# Changing a nanobody against the Doc toxin

The target is Death on curing protein, the Doc toxin, from Emcibacter sp.

Target sequence: MRWNVNLTKNGKKTLSAQLSYIHEQNPNGARRVAMAVALNLQQLAAFPKIGKKGRVAGTRELVIPGTPFIAIYRIKGRRVDVLRVLHSRQKWPR

Starting nanobody, numbered sequentially rather than by an antibody scheme: QVQLQESGGGLVQAGGSLRLSCAASGSIFRIFGVGWYRQAPGKEREFVAGITDDGSTKYADSVKGRFTISRDNAKNTVYLQMNSLKPEDTAVYYCAVNLAIGDLDSFGSRPGIFYWGQGTQVTVSS

Predicted starting complex, target first:
Amino acid sequence: MRWNVNLTKNGKKTLSAQLSYIHEQNPNGARRVAMAVALNLQQLAAFPKIGKKGRVAGTRELVIPGTPFIAIYRIKGRRVDVLRVLHSRQKWPR
Amino acid sequence: QVQLQESGGGLVQAGGSLRLSCAASGSIFRIFGVGWYRQAPGKEREFVAGITDDGSTKYADSVKGRFTISRDNAKNTVYLQMNSLKPEDTAVYYCAVNLAIGDLDSFGSRPGIFYWGQGTQVTVSS
């Protein structure tokens, strides 16, 4: 069984902001993070519960290996919605 | 390490067609915008066509109506269908991932955050 992985507007916005910031200082680092995110979000299509239960009810949190980032997501039927990609030092939910 | 892999270039007569492919491992094309750029000898690299993660497209004026960009997410591949080719289309064609998600303006005039392929030669003879 496969789930459709989708980034919400805020998921895209937070990921893009993180990648833009890294790229200015370390273009190879931005590429590595982008690849790590792509690969780990792909795993949610097969294993949507691999992330731990999140701090916000109804969400899950997936640590992206080799990066300081966490994907905050939820499962809605056959869809996985990635709500945010945050640095581990960022406050959530605030 | 994931690489972008262009293919489909070659030699073609004016008026002919080619289809370029750009493949990557992982779901990179579901997340990021993808563009095609070209560079003719002695010229600067120029934008050809782009597609965002949600499927919106943008084309350079010089190729509108002749070229079509498309995406197959199941194969992690982006295509550039090039019809009615002209000698002026002769160039090395590069696939690029644009890390500015959902922003068509980043394909053209602004420095983007790009992850480039190796390029594939297209030569159009008269």

All structures and binding effects here are predicted by computer, and none is measured in a laboratory.

## Lysine in place of Ser27, serine in place of Ala100

What happens when the nanobody takes lysine in place of Ser27 in CDR1 and serine in place of Ala100 in CDR3? Predicted affinity stays about level. Neither design can be placed reliably on the target, so there are no contacts to interpret. The starting nanobody remains the reference, the best design so far, on which each mutant is built.

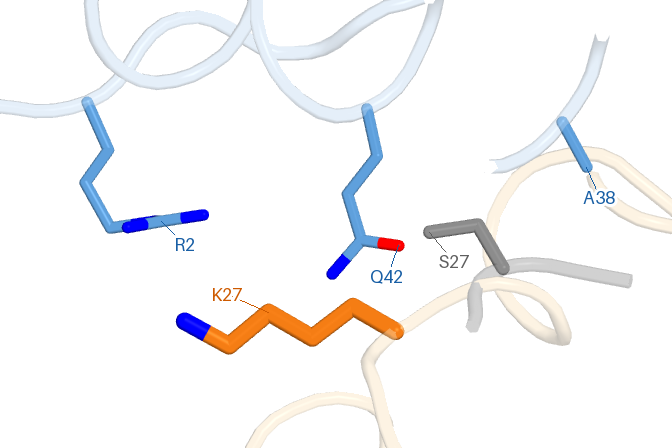
Lysine (orange) in place of the binder's Ser27 (gray), with target residues Arg2, Ala38 and Gln42 in blue. These views use one predicted model apiece and draw its polar contacts as dashes; the discussion ignores those that don't recur across predictions.

## Aspartate in place of Gly26 and Tyr115

What does aspartate do in place of both Gly26 in CDR1 and Tyr115 in CDR3? This mutant performs much like the reference in silico, and neither change is kept. It does adopt a defined pose, with Asp115 forming a salt bridge to the target's Arg31 and Asp26 grazing its Gln42. A plausible charge pair is evidently no guarantee of a better design.

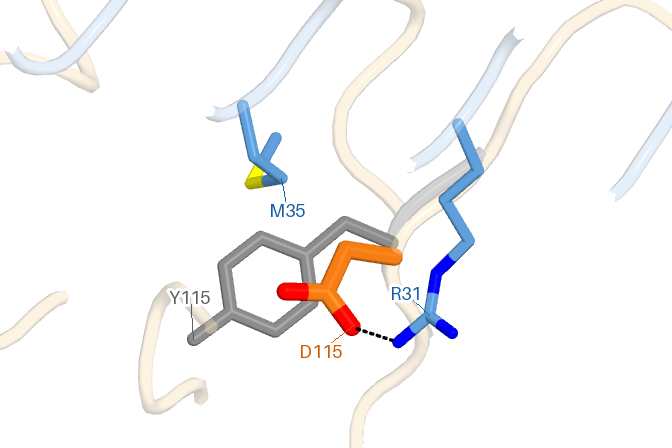
Aspartate in place of Tyr115, with the old binder laid onto the new pose, beside target Arg31 and Met35.

## Phenylalanine in place of Ile31

How does the nanobody fare with phenylalanine in place of Ile31 in CDR1? It is predicted to bind more tightly and becomes the reference. Where the starting design has no dependable pose, Phe31 now rests against the target's Val5 and Leu7, on a strand, and Ala38, Leu41 and Gln42, on a helix. The broad ring probably suits this largely hydrophobic patch because it can span both elements.

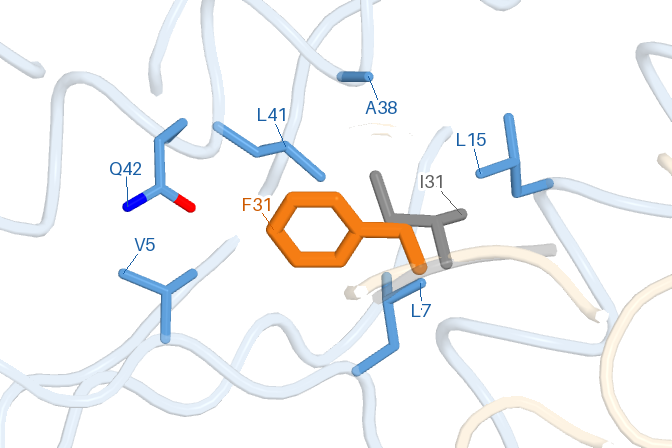
Phenylalanine in place of Ile31, with target Val5, Leu7, Leu15, Ala38, Leu41 and Gln42.

## Lysine in place of Pro111

What follows from lysine in place of Pro111 in CDR3? Predicted affinity rises, and the change is carried forward. Neither residue makes a lasting contact with the target at this stage, so the contacts do not explain the gain. Removing proline's backbone constraint may let the loop settle differently.

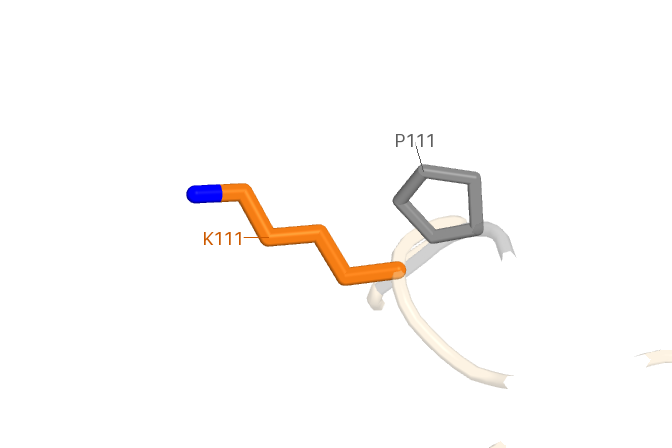
Lysine in place of Pro111, with the old binder laid onto the new pose and no target residue close enough to draw.

## Arginine in place of Gly112

And one position along, with arginine in place of Gly112? The mutant is about equal by the score, so the reference stands. Glycine has no steady partner, and arginine only brushes the target's Ser16 and Ser20. Other contacts trade off: the binder's Phe114 gains a backbone hydrogen bond to target Arg31, for instance, while its Ile113 leaves target Ser20 and His23.

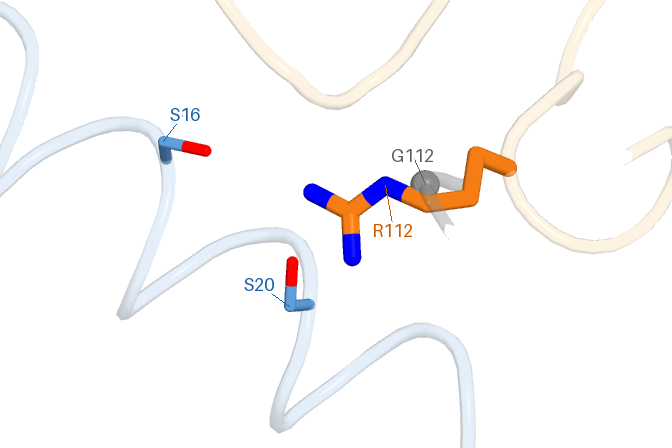
Arginine in place of Gly112, with target Ser16 and Ser20.

## Isoleucine in place of Phe31, serine in place of Asp53

What if isoleucine returns in place of Phe31, together with serine in place of Asp53 in CDR2? The mutant is expected to be a weaker binder and is set aside. Isoleucine reaches only the target's Ala38 and Leu41, leaving the strand behind, and serine gives up aspartate's salt bridge to target Lys12. Either loss could matter, and this pair cannot separate them.

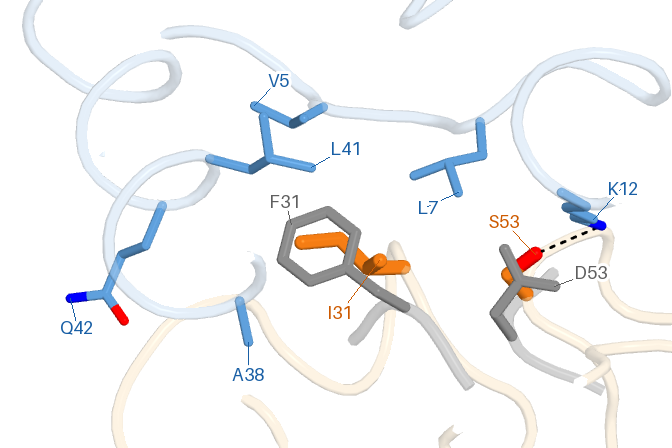
Isoleucine in place of Phe31 and serine in place of Asp53, with target Val5, Leu7, Lys12, Ala38, Leu41 and Gln42.

## Leucine in place of Phe31

How does leucine in place of Phe31 compare? It underperforms in silico, so phenylalanine stays. Leucine holds the target's Val5 and Leu7 but loses the helix. The pose shifts, and the binder's Phe32 moves from target Leu15, Leu19 and Ala34 to Ala38. Isoleucine and leucine each cover one side of the patch, which supports the idea that the ring's value lies in covering both.

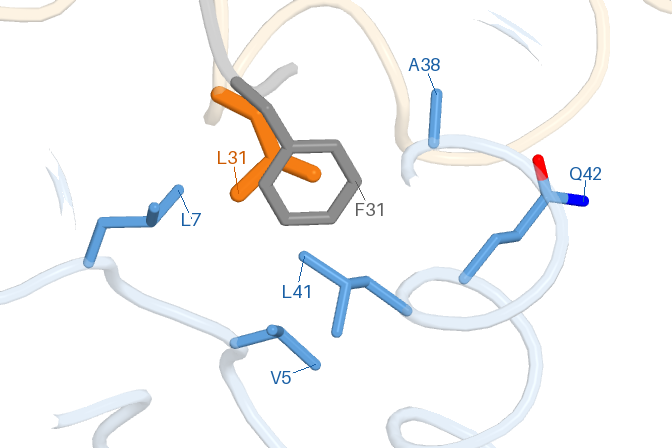
Leucine in place of Phe31, with target Val5, Leu7, Ala38, Leu41 and Gln42.

## Tyrosine in place of Phe32

What does one hydroxyl group do, with tyrosine in place of Phe32 in CDR1? The mutant outperforms the reference in silico and replaces it. The ring still lies against the target's Leu15, Leu19 and Ala34, and now hydrogen-bonds to the backbone of Ala34. The binder's Ile101 also gains contact with target Ser16. The likely benefit is a polar anchor added without sacrificing hydrophobic packing.

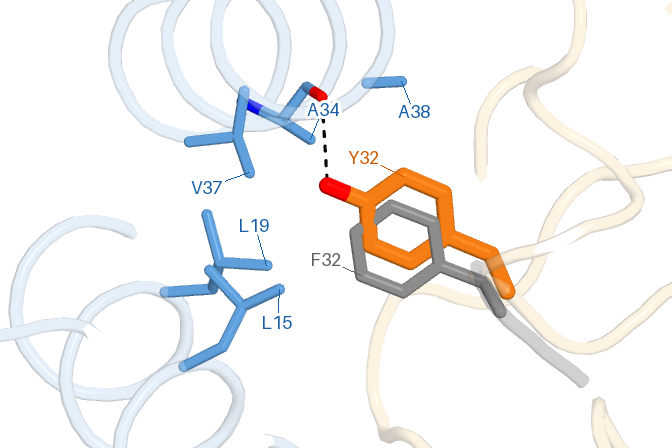
Tyrosine in place of Phe32, with target Leu15, Leu19, Ala34, Val37 and Ala38.

## Tyrosine in place of Leu99, leucine in place of Phe114

How does CDR3 respond to tyrosine in place of Leu99 and leucine in place of Phe114? The mutant is superior by the score, and both changes enter the reference. Leu99 touches the target's Leu19 and Ala34, whereas Tyr99 lies along Leu19, Ser20 and His23, with a backbone hydrogen bond to Ser16. Position 114, previously without a regular partner, now meets target Ala30 and makes a backbone hydrogen bond to Arg31. The loop seems to engage the helices more widely, but neither change can take the credit alone.

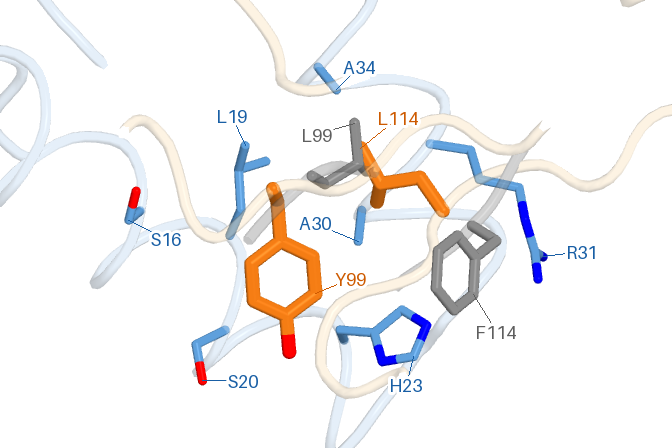
Tyrosine in place of Leu99 and leucine in place of Phe114, with target Ser16, Leu19, Ser20, His23, Ala30, Arg31 and Ala34.

## Glycine in place of Phe29

What is the effect of glycine in place of Phe29 in CDR1? Predicted affinity hardly moves, and the reference is unchanged. Neither residue consistently touches the target, which probably explains why a whole ring is dispensable here, just two positions from Phe31.

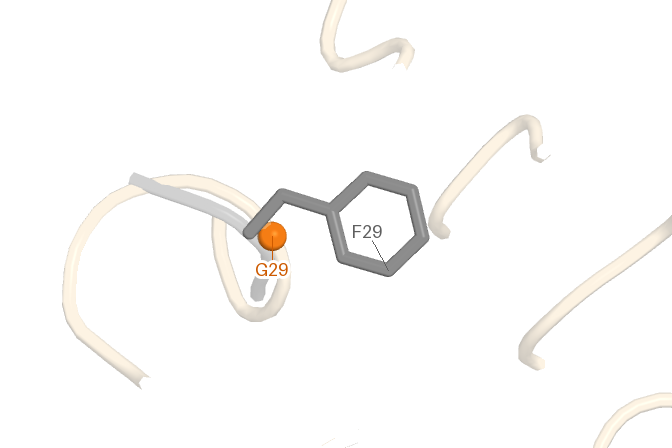
Glycine in place of Phe29, with no target residue near enough to draw.

## Serine in place of Asp53

What does serine in place of Asp53 do by itself? The mutant is predicted to bind more weakly, so aspartate stays. Asp53 both presses against the target's Lys12 and pairs with its positive charge, while the shorter, neutral serine scarcely reaches it. With the change isolated, we can infer that this pairing matters.

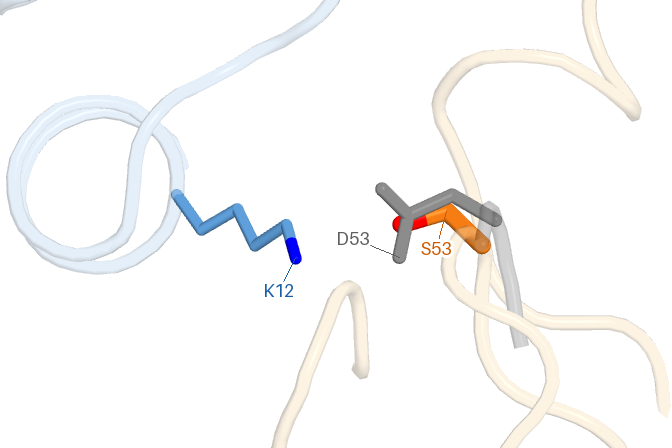
Serine in place of Asp53, with target Lys12.

## Serine in place of Asp53, arginine in place of Gly108

And if serine in place of Asp53 comes with arginine in place of Gly108 in CDR3? Predicted affinity falls, and both changes are dropped. The salt bridge from position 53 to target Lys12 is lost again, and Arg108, like the glycine, finds no stable partner. The binder's Asp54 comes to rest against that lysine, apparently without making up the loss.

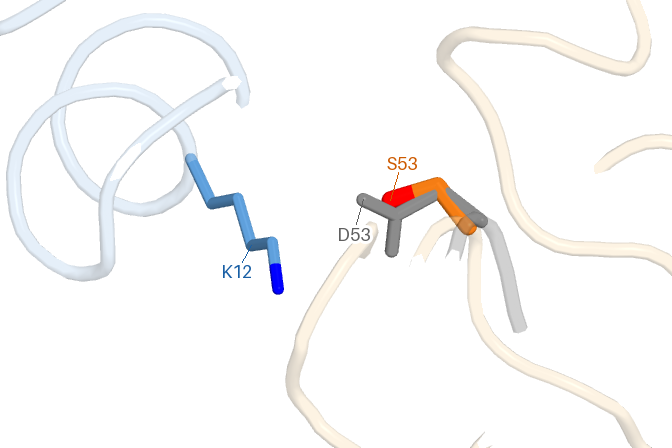
Serine in place of Asp53 in the double mutant, with target Lys12.

## Aspartate in place of Tyr32, glutamine in place of Tyr115

What comes of aspartate in place of Tyr32 and glutamine in place of Tyr115? The mutant is far inferior by the score and is discarded. It no longer has a reliable pose. In the reference, Tyr32 covers the target's Leu15, Leu19 and Ala34, while Tyr115 leans on target Arg31 and hydrogen-bonds to its backbone. A short, charged aspartate plausibly suits the hydrophobic patch poorly, although glutamine may share the blame.

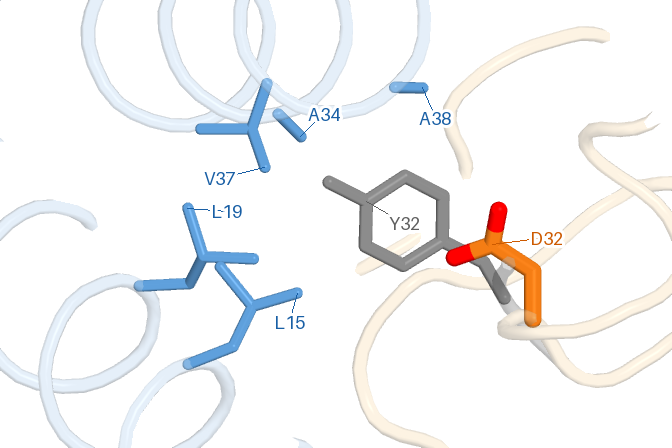
Aspartate in place of Tyr32, with target Leu15, Leu19, Ala34, Val37 and Ala38.

## Leucine in place of Tyr115

Where does leucine in place of Tyr115 leave the design? It is expected to bind about as well as the reference, which is retained. Leucine keeps the packing against target Arg31 but cannot make tyrosine's hydrogen bond to that residue's backbone. The bond therefore seems to contribute little.

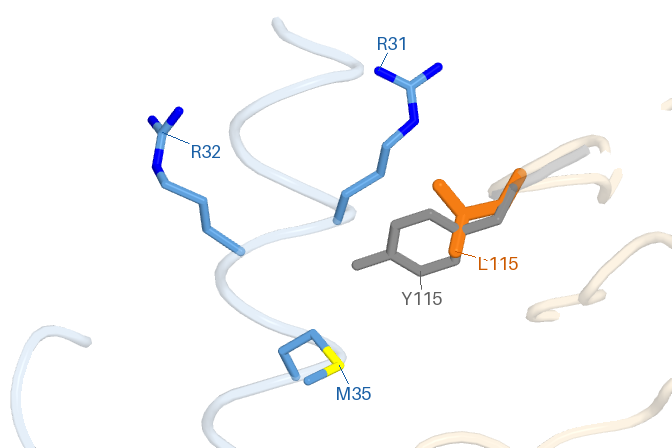
Leucine in place of Tyr115, with target Arg31, Arg32 and Met35.

## Arginine in place of Tyr32

What about arginine in place of Tyr32? Predicted affinity falls steeply, and tyrosine stays. Arginine preserves the contact with target Ala34 and the hydrogen bond to its backbone, but loses Leu15 and Leu19. The hydrogen bond is apparently not enough without a ring to cover those leucines, a reading that also fits the aspartate mutant.

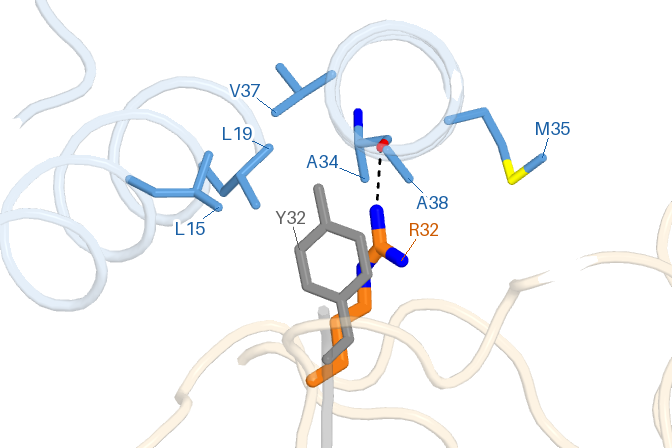
Arginine in place of Tyr32, with target Leu15, Leu19, Ala34, Met35, Val37 and Ala38.

## Leucine in place of Tyr99, valine in place of Ile101

How do leucine in place of Tyr99 and valine in place of Ile101 fare together in CDR3? The mutant underperforms in silico and is not kept. Leu99 reaches the same target residues as tyrosine. Val101 retains target Lys12, Leu15 and the backbone hydrogen bond to Ser16 but, being one carbon shorter, loses Leu7. Reduced packing is a reasonable explanation, though neither change is isolated.

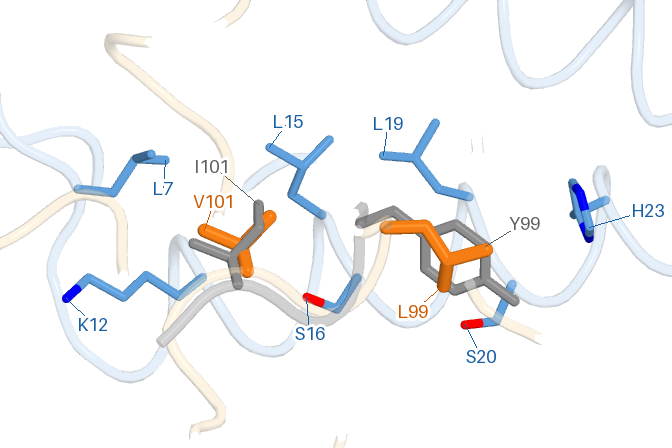
Leucine in place of Tyr99 and valine in place of Ile101, with target Leu7, Lys12, Leu15, Ser16, Leu19, Ser20 and His23.

## Phenylalanine in place of Gly112, leucine in place of Tyr115

What happens with phenylalanine in place of Gly112 and leucine in place of Tyr115? The mutant is expected to be a stronger binder and becomes the reference. Phe112 settles against target His23, a contact glycine lacks, while position 115 lets go of target Arg31. Among other rearrangements, the binder's Tyr99 gains a hydrogen bond to target His23, and its Asp54 loses a salt bridge to target Lys12. Since Leu115 alone makes little difference, Phe112 probably drives the gain, though it may depend on the leucine.

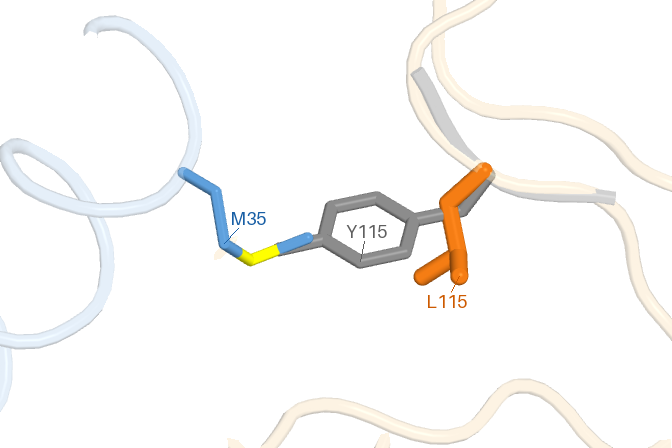
Leucine in place of Tyr115, with the old binder laid onto the new pose, beside target Met35.

## The resulting nanobody

This last mutant is the best overall. It carries Phe31, Tyr32, Tyr99, Lys111, Phe112, Leu114 and Leu115, has a confidently modelled interface, and is far superior to the start by the score.

Final sequence: QVQLQESGGGLVQAGGSLRLSCAASGSIFRFYGVGWYRQAPGKEREFVAGITDDGSTKYADSVKGRFTISRDNAKNTVYLQMNSLKPEDTAVYYCAVNYAIGDLDSFGSRKFILLWGQGTQVTVSS

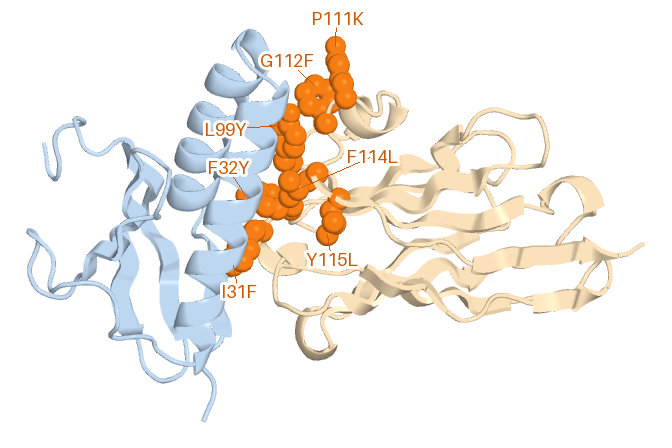
The whole final complex, with the target pale blue, the binder pale orange and the side chains that differ from the start as orange spheres.

## What does this target want from a binder?

The predictions most clearly favor two aromatic residues in CDR1. Phenylalanine at 31 bridges the target's strand (Val5, Leu7) and helix (Ala38, Leu41). Tyrosine at 32 covers target Leu15 and Leu19 while hydrogen-bonding to the backbone of Ala34. In CDR2, they favor aspartate at 53, opposite target Lys12.

In CDR3, where the evidence comes mostly from paired changes, they favor rings at 99 and 112 around target His23, isoleucine at 101 against target Leu15 and Ser16, and leucine at 114 against target Arg31, Ala34 and Met35. Lysine is preferred to proline at 111, which in the final model joins Ile113 in making backbone hydrogen bonds to target Arg31. Positions 29 and 115 appear more tolerant.

The predictions argue against smaller aliphatic residues at 31, against losing the acid at 53, against shrinking 99 and 101 together and, most strongly, against a charged side chain at 32.